Engineering an antibody Fv against an FCD domain protein

The target was an FCD domain protein from Brucella pseudogrignonensis, possibly one domain of a longer chain. Its modeled binding site comprised two helical stretches and the loops beside them.

Target sequence: MNIAKLTSDYRLPAETVLANELGVSRPVLRDALSILKSEGIIEARRGSGNFAKPEPSAQSDFSRPRNMNDLESCLRFRVVIECSAAEEAAKRRNDKDIALIAATIDAMQNGGQSAQTVAENDLDFHLAIARATKNPYYAMTLQFLRPDILFGLELGRQLRSVPTNVTSKRVKEEHLLIFEAIRLGETTQANSSMRQHLISGIERLFGRRSW

Starting Fv: VH: EVQLQESGPSLVKPSQTLSLTCSVTGDSITSKSRSWIRKFPGNKLEYMGYITEGGSTHYHPSLKSRISITRDTSKNQHYLQLSSVTTEDTATYYCANPIGRYWGEGTLVTVSA VL: DIVLTQSPATLSVTPGDSVSLSCRASQSIGLFVHWYQQKSHESPRLLIKYSNILESGIPSRFSGSGSGTDFTLSINSVETEDFGMYFCQQDYGTLMTFGGGTKLEIK

Every structure and binding outcome here was a prediction from a modeled interface, not a measurement. HC and LC mark residues of the binder's heavy and light chains, numbered sequentially along each chain, and unmarked residues belong to the target. Each round started from the best design so far, called the parent.

In round 1, HC p.Ser33Arg + HC p.Tyr50Trp + HC p.Glu53Ser + HC p.Gly54Leu was predicted to hinder binding severely. In the parent, HC Ser33 hydrogen-bonded to Glu186, while HC Glu53 lay against Glu186 and bonded to the Thr187 backbone. The variant could not be placed reliably, so crowding by its three larger side chains was only a possible explanation.

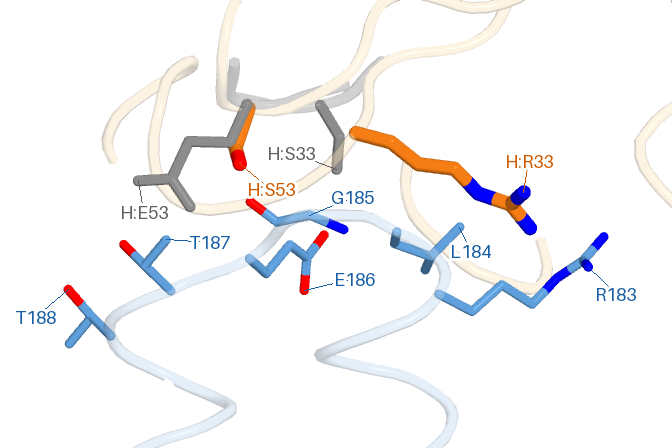
HC p.Glu53Ser + HC p.Ser33Arg overlaid on the parent's pose near Arg183 to Thr188, with old side chains gray, new ones orange and target residues blue. Each close-up shows one of several predicted models, with close polar atoms joined by dashes; the discussion ignores those that don't recur across predictions.

In round 2, HC p.Glu53Thr + LC p.Gly30Tyr gave a predicted gain in affinity. HC Thr53 hydrogen-bonded to Glu186 through both backbone and side chain, and removed an acid from beside that acidic residue. LC Tyr30 laid a ring against Ala103 and Asp106, where glycine had only grazed Asp106. HC Tyr50 also gained a bond to the Leu184 backbone. Either replacement could have been responsible, and both entered the parent.

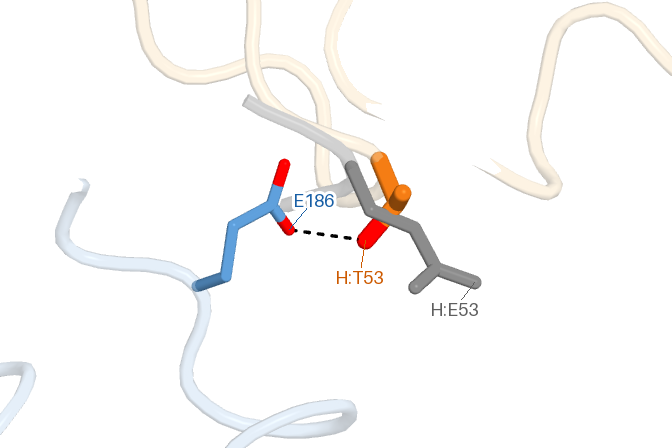
HC p.Glu53Thr beside Glu186, with the earlier binder overlaid on the new pose.

In round 3, the HC p.Gly54Asp + LC p.Tyr92Leu change greatly helped predicted binding. HC Asp54 brushed Thr187, as glycine had brushed Glu186. LC Tyr92 had rested on Ala99 and Ala102, whereas leucine lightly touched these along with Ile98, Phe179 and Arg183. LC Phe32 gained contact with Leu176. These modest differences did not explain so large a gain. Both replacements were kept.

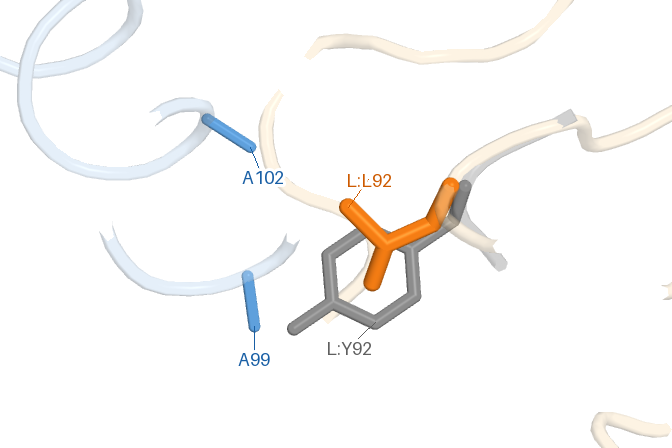
LC p.Tyr92Leu beside Ala99 and Ala102.

In round 4, the modeled interaction with the HC p.Tyr50Met + LC p.Tyr50Met variant suffered badly. HC Tyr50 had covered Leu184 and bonded to its backbone, and LC Tyr50 had leaned on Leu176. Methionine offers neither ring nor hydroxyl, which may have mattered, but no dependable model of the complex emerged.

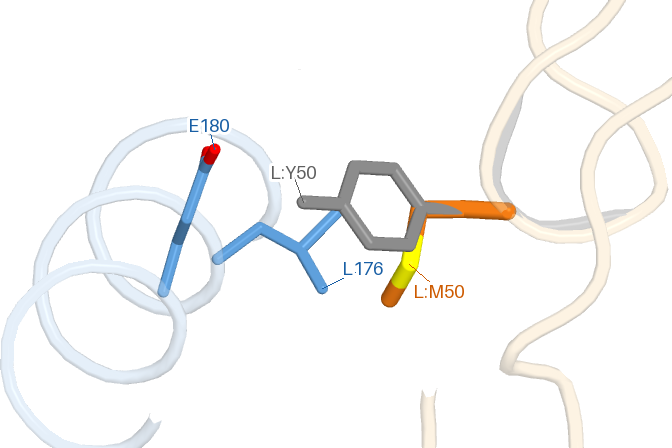
LC p.Tyr50Met overlaid on the parent's pose near Leu176 and Glu180.

Round 5 brought LC p.Ile53Met + LC p.Gly93Gln, with no real consequence for predicted complex formation. LC residue 53 remained at the fringe, near Lys172 and Leu176. LC Gln93 kept glycine's backbone hydrogen bond to Arg183 and reached Asp95, and LC Thr94 gained a backbone bond to Arg183. Despite the extra contacts, the parent stood.

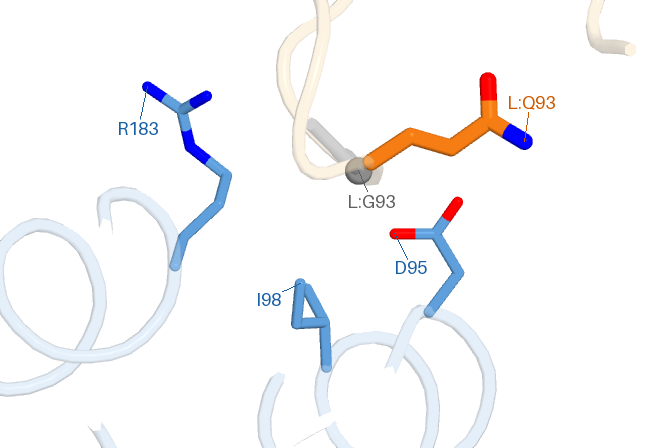
LC p.Gly93Gln with Asp95, Ile98 and Arg183.

In round 6, HC p.Thr52Gln + HC p.Pro98Glu + HC p.Ile99His + LC p.Gly93Gln was predicted to hinder binding. HC residue 52 moved its contact from Glu186 to Gly185, and HC residue 99 from Glu180 to Arg183 and Leu184, while LC Gln93 behaved as before. HC Pro98 had packed against Leu184, but glutamate found no stable partner. Losing that nonpolar contact and the HC Ser33 backbone bond to Glu186 may have outweighed a new salt bridge between HC Arg101 and Glu180.

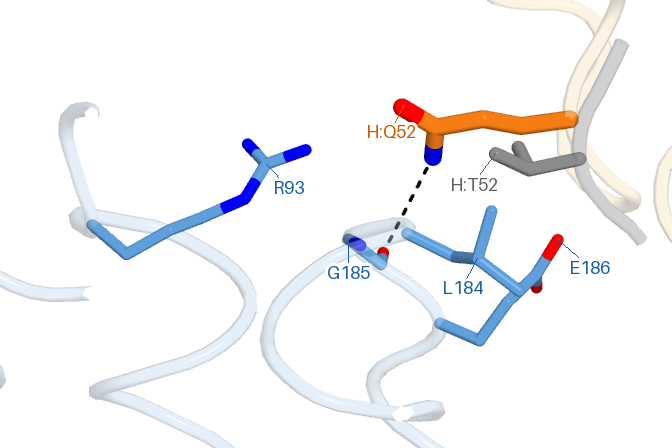
HC p.Thr52Gln with Arg93 and Leu184 to Glu186.

In round 7, HC p.Lys32Tyr + LC p.Phe32Leu + LC p.Asn52Gln + LC p.Gly93Gln gave a predicted loss in affinity. HC residue 32 and LC residue 52 stayed peripheral, and LC Gln93 kept the Arg183 bond. LC Phe32 had spanned Ala102, Ile105, Leu176 and Phe179, whereas leucine held only Ala102 and Phe179. Poorer coverage of this hydrophobic patch was a plausible cause, though it was not isolated.

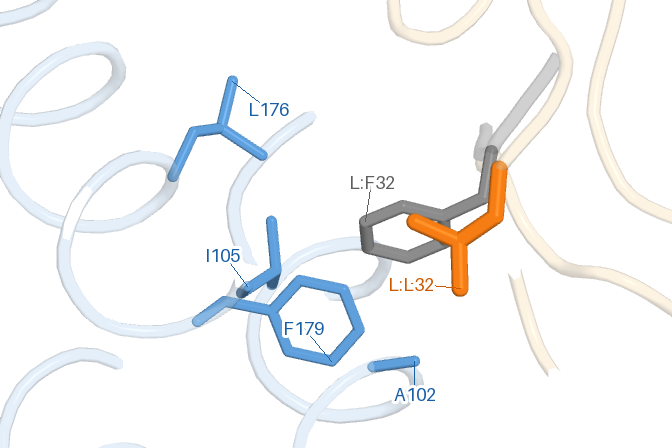
LC p.Phe32Leu with Ala102, Ile105, Leu176 and Phe179.

In round 8, the HC p.Ser33Asn + LC p.Asn52Trp + LC p.Leu92Trp + LC p.Gly93Trp change severely hurt predicted binding. It altered the serine bonded to Glu186 and introduced tryptophans at one position near Lys172 and two near Arg183. Their bulk may not have fitted, but without a reliable pose the new contacts were unknown.

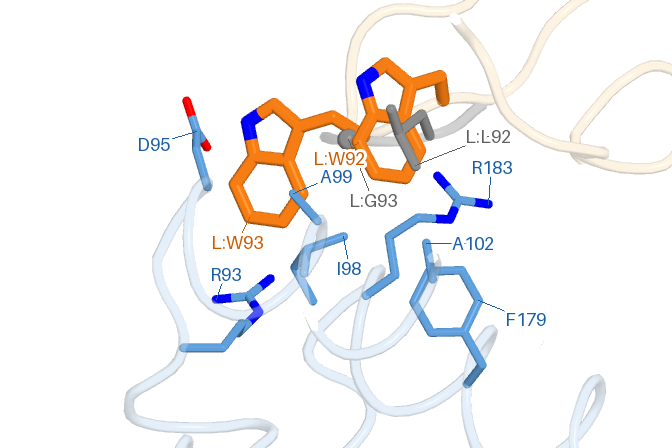
LC p.Gly93Trp + LC p.Leu92Trp near Asp95, Ile98, Ala99 and Arg183.

In round 9, the modeled interaction with the LC p.Phe32Met + LC p.Asp91Val + LC p.Gly93Gln + LC p.Thr94Ile variant benefited. Flexible LC Met32 gave up Leu176 but held Ala102, Phe179 and, unlike leucine, Ile105. LC Val91 lost aspartate's salt bridge to Arg183 but retained the backbone bond. LC Gln93 reached Asp95. LC Ile94 packed against Arg93 and Ile98 and made a backbone bond to Asp95, where threonine had made only glancing contact. All four replacements entered the parent, their separate contributions unresolved.

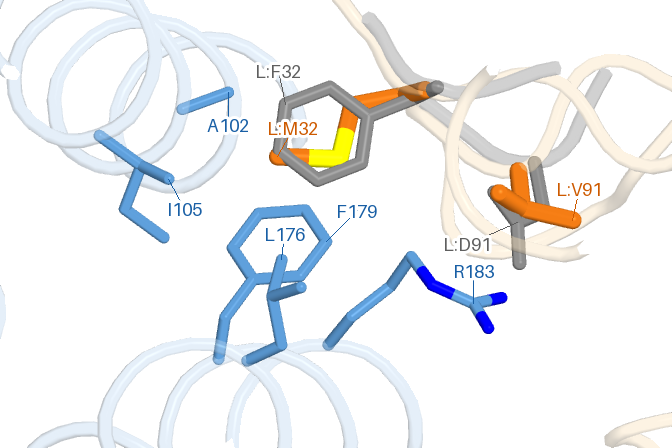
LC p.Phe32Met + LC p.Asp91Val with Ala102, Ile105, Leu176, Phe179 and Arg183.

In round 10, HC p.Ser33Ala + LC p.Tyr50Phe was predicted to be binding-neutral. Each replacement removed a hydroxyl and its hydrogen bond, to Glu186 and Glu180 respectively. HC Ala33 kept the backbone bond to Glu186, and LC Phe50 still covered Leu176 and Phe179, suggesting that the hydroxyls added little. The parent was retained.

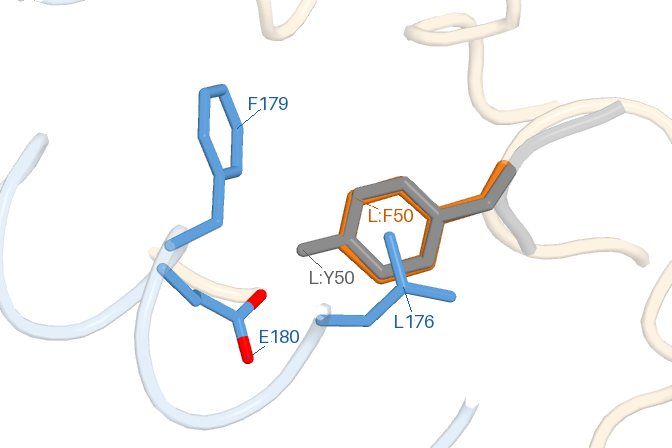
LC p.Tyr50Phe with Leu176, Phe179 and Glu180.

In round 11, LC p.Leu31Met + LC p.Ile94Thr made no real difference to predicted affinity. LC Met31 added Ile105 and Asp106 to leucine's contact with Gln109, although LC Met32 lost Ile105. LC Thr94 exchanged packing against Arg93 and Ile98 for a side-chain bond to Asp95. These trades may have balanced, and neither replacement was kept.

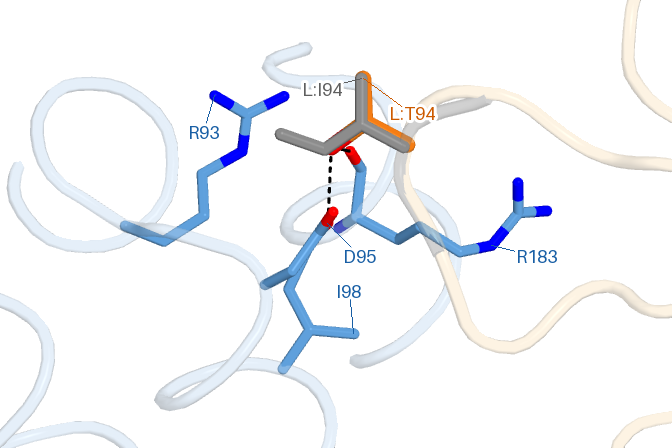
LC p.Ile94Thr with Arg93, Asp95, Ile98 and Arg183.

In round 12, the HC p.Ser33Asp + HC p.Tyr50Lys change greatly hurt predicted binding. HC Asp33 abandoned Glu186 for a salt bridge with Arg93. HC Lys50 lost tyrosine's bonds to Arg93 and the Leu184 backbone and placed a positive charge beside Arg93. HC Thr53 also lost its bonds to Glu186. Charge repulsion probably unsettled the heavy chain's hold on this loop.

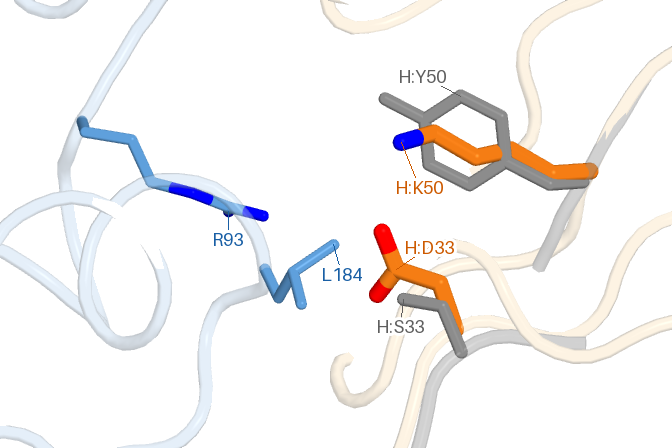
HC p.Tyr50Lys + HC p.Ser33Asp near Arg93 and Leu184, with the parent overlaid on the new pose.

In round 13, the modeled interaction with the LC p.Leu31Met + LC p.Leu92Ile variant was essentially unaffected. LC Met31 again reached Ile105 and Asp106, and LC Ile92 touched Ala102 as well as Ala99. Losses elsewhere, including the LC Tyr50 bond to Glu180, may have offset this packing. The parent stayed.

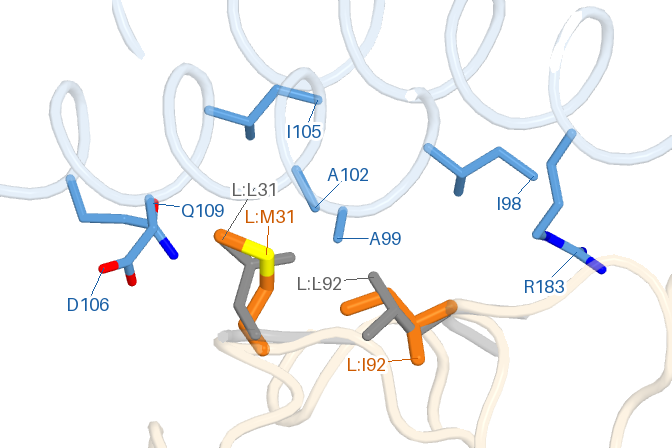
LC p.Leu31Met + LC p.Leu92Ile near Ala99, Ala102, Ile105, Asp106 and Gln109.

Round 14 brought HC p.Ile99Pro + LC p.Gln93Gly, with little consequence for predicted complex formation. Proline only skimmed Glu180, on which isoleucine had rested. LC Gly93 lost Asp95 but kept the backbone bond to Arg183, suggesting, as in round 5, that the glutamine side chain was dispensable. Neither replacement was adopted.

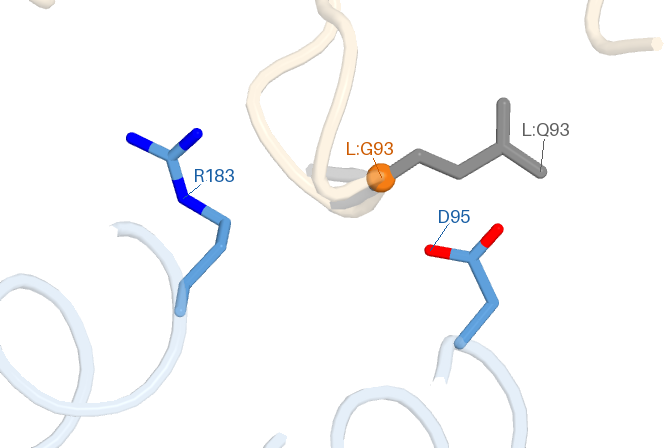
LC p.Gln93Gly with Asp95 and Arg183.

In round 15, HC p.Ile99Thr + LC p.Tyr30Trp was predicted to be binding-neutral. Threonine preserved the Glu180 contact, and tryptophan covered Ala99, Ala102, Ala103 and Asp106 as tyrosine had. This alanine-rich helix face apparently accepted either flat ring. HC Ser33 lost its backbone bond to Glu186 without evident net cost, and the parent remained.

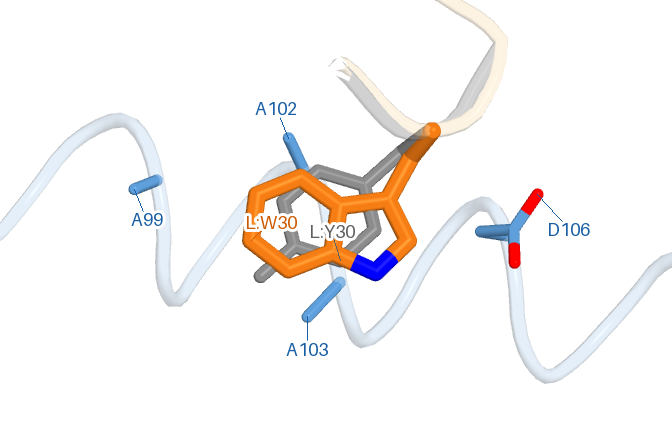
LC p.Tyr30Trp with Ala99, Ala102, Ala103 and Asp106.

In round 16, HC p.Ser33Arg + HC p.Thr53His + HC p.His58Asp + LC p.Gln93Asp gave a predicted loss in affinity. HC Arg33 touched Glu186 without serine's hydrogen bonds, and HC His53 kept only the backbone bond to it. LC Asp93 put a negative charge against Asp95, where glutamine had been neutral. These costs probably outweighed a salt bridge from HC Asp58 to Arg93, which histidine had scarcely reached.

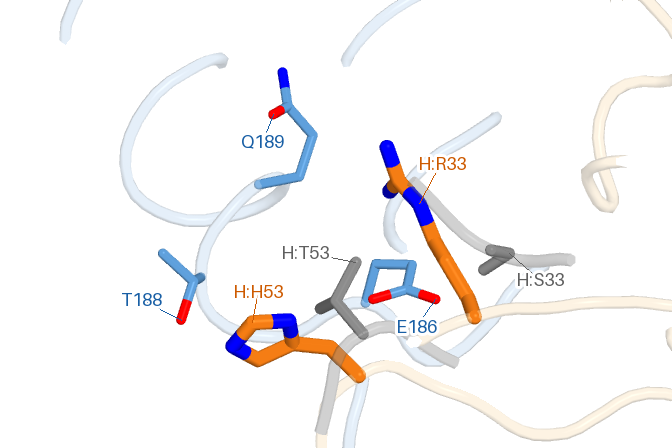
HC p.Thr53His + HC p.Ser33Arg with Glu186, Thr188 and Gln189.

The best design was the round 9 variant, predicted to bind far better than the starting Fv, with a confidently modeled interface. It carried HC p.Glu53Thr + HC p.Gly54Asp + LC p.Gly30Tyr + LC p.Phe32Met + LC p.Asp91Val + LC p.Tyr92Leu + LC p.Gly93Gln + LC p.Thr94Ile.

Final Fv: VH: EVQLQESGPSLVKPSQTLSLTCSVTGDSITSKSRSWIRKFPGNKLEYMGYITTDGSTHYHPSLKSRISITRDTSKNQHYLQLSSVTTEDTATYYCANPIGRYWGEGTLVTVSA VL: DIVLTQSPATLSVTPGDSVSLSCRASQSIYLMVHWYQQKSHESPRLLIKYSNILESGIPSRFSGSGSGTDFTLSINSVETEDFGMYFCQQVLQILMTFGGGTKLEIK

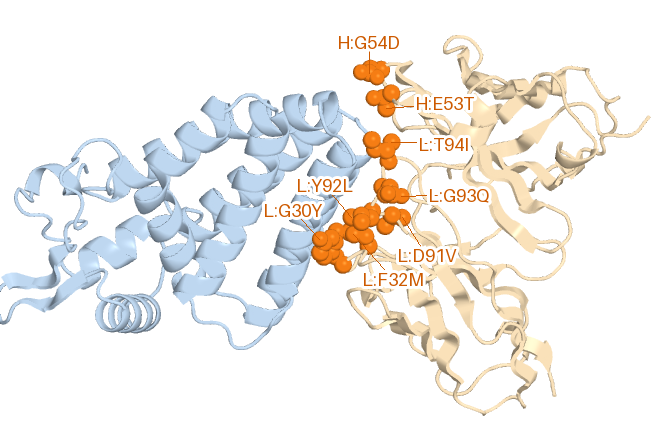
The final complex, with the target pale blue, the binder pale orange and side chains that differ from the start as orange spheres.

In the light chain, the predictions favored hydrophobic coverage of the target's helices: an aromatic ring at LC 30 over Ala99 to Asp106, methionine or phenylalanine at LC 32 reaching Ile105 and Phe179, an aromatic ring at LC 50 on Leu176, and leucine or isoleucine at LC 92. Backbone bonds from LC 91 and LC 93 held Arg183, with no apparent need for a salt bridge. LC 31, LC 94 and HC 99 tolerated some variation.

In the heavy chain, they favored uncharged residues around Leu184 to Glu186: serine or alanine at HC 33, tyrosine at HC 50, threonine at HC 52 and HC 53, and proline at HC 98. They disfavored variants with larger or charged residues at HC 33, a replacement for HC Tyr50, an acid facing Asp95, or paired tryptophans at LC 92 and LC 93. Because every round combined replacements, each of these preferences remained an inference.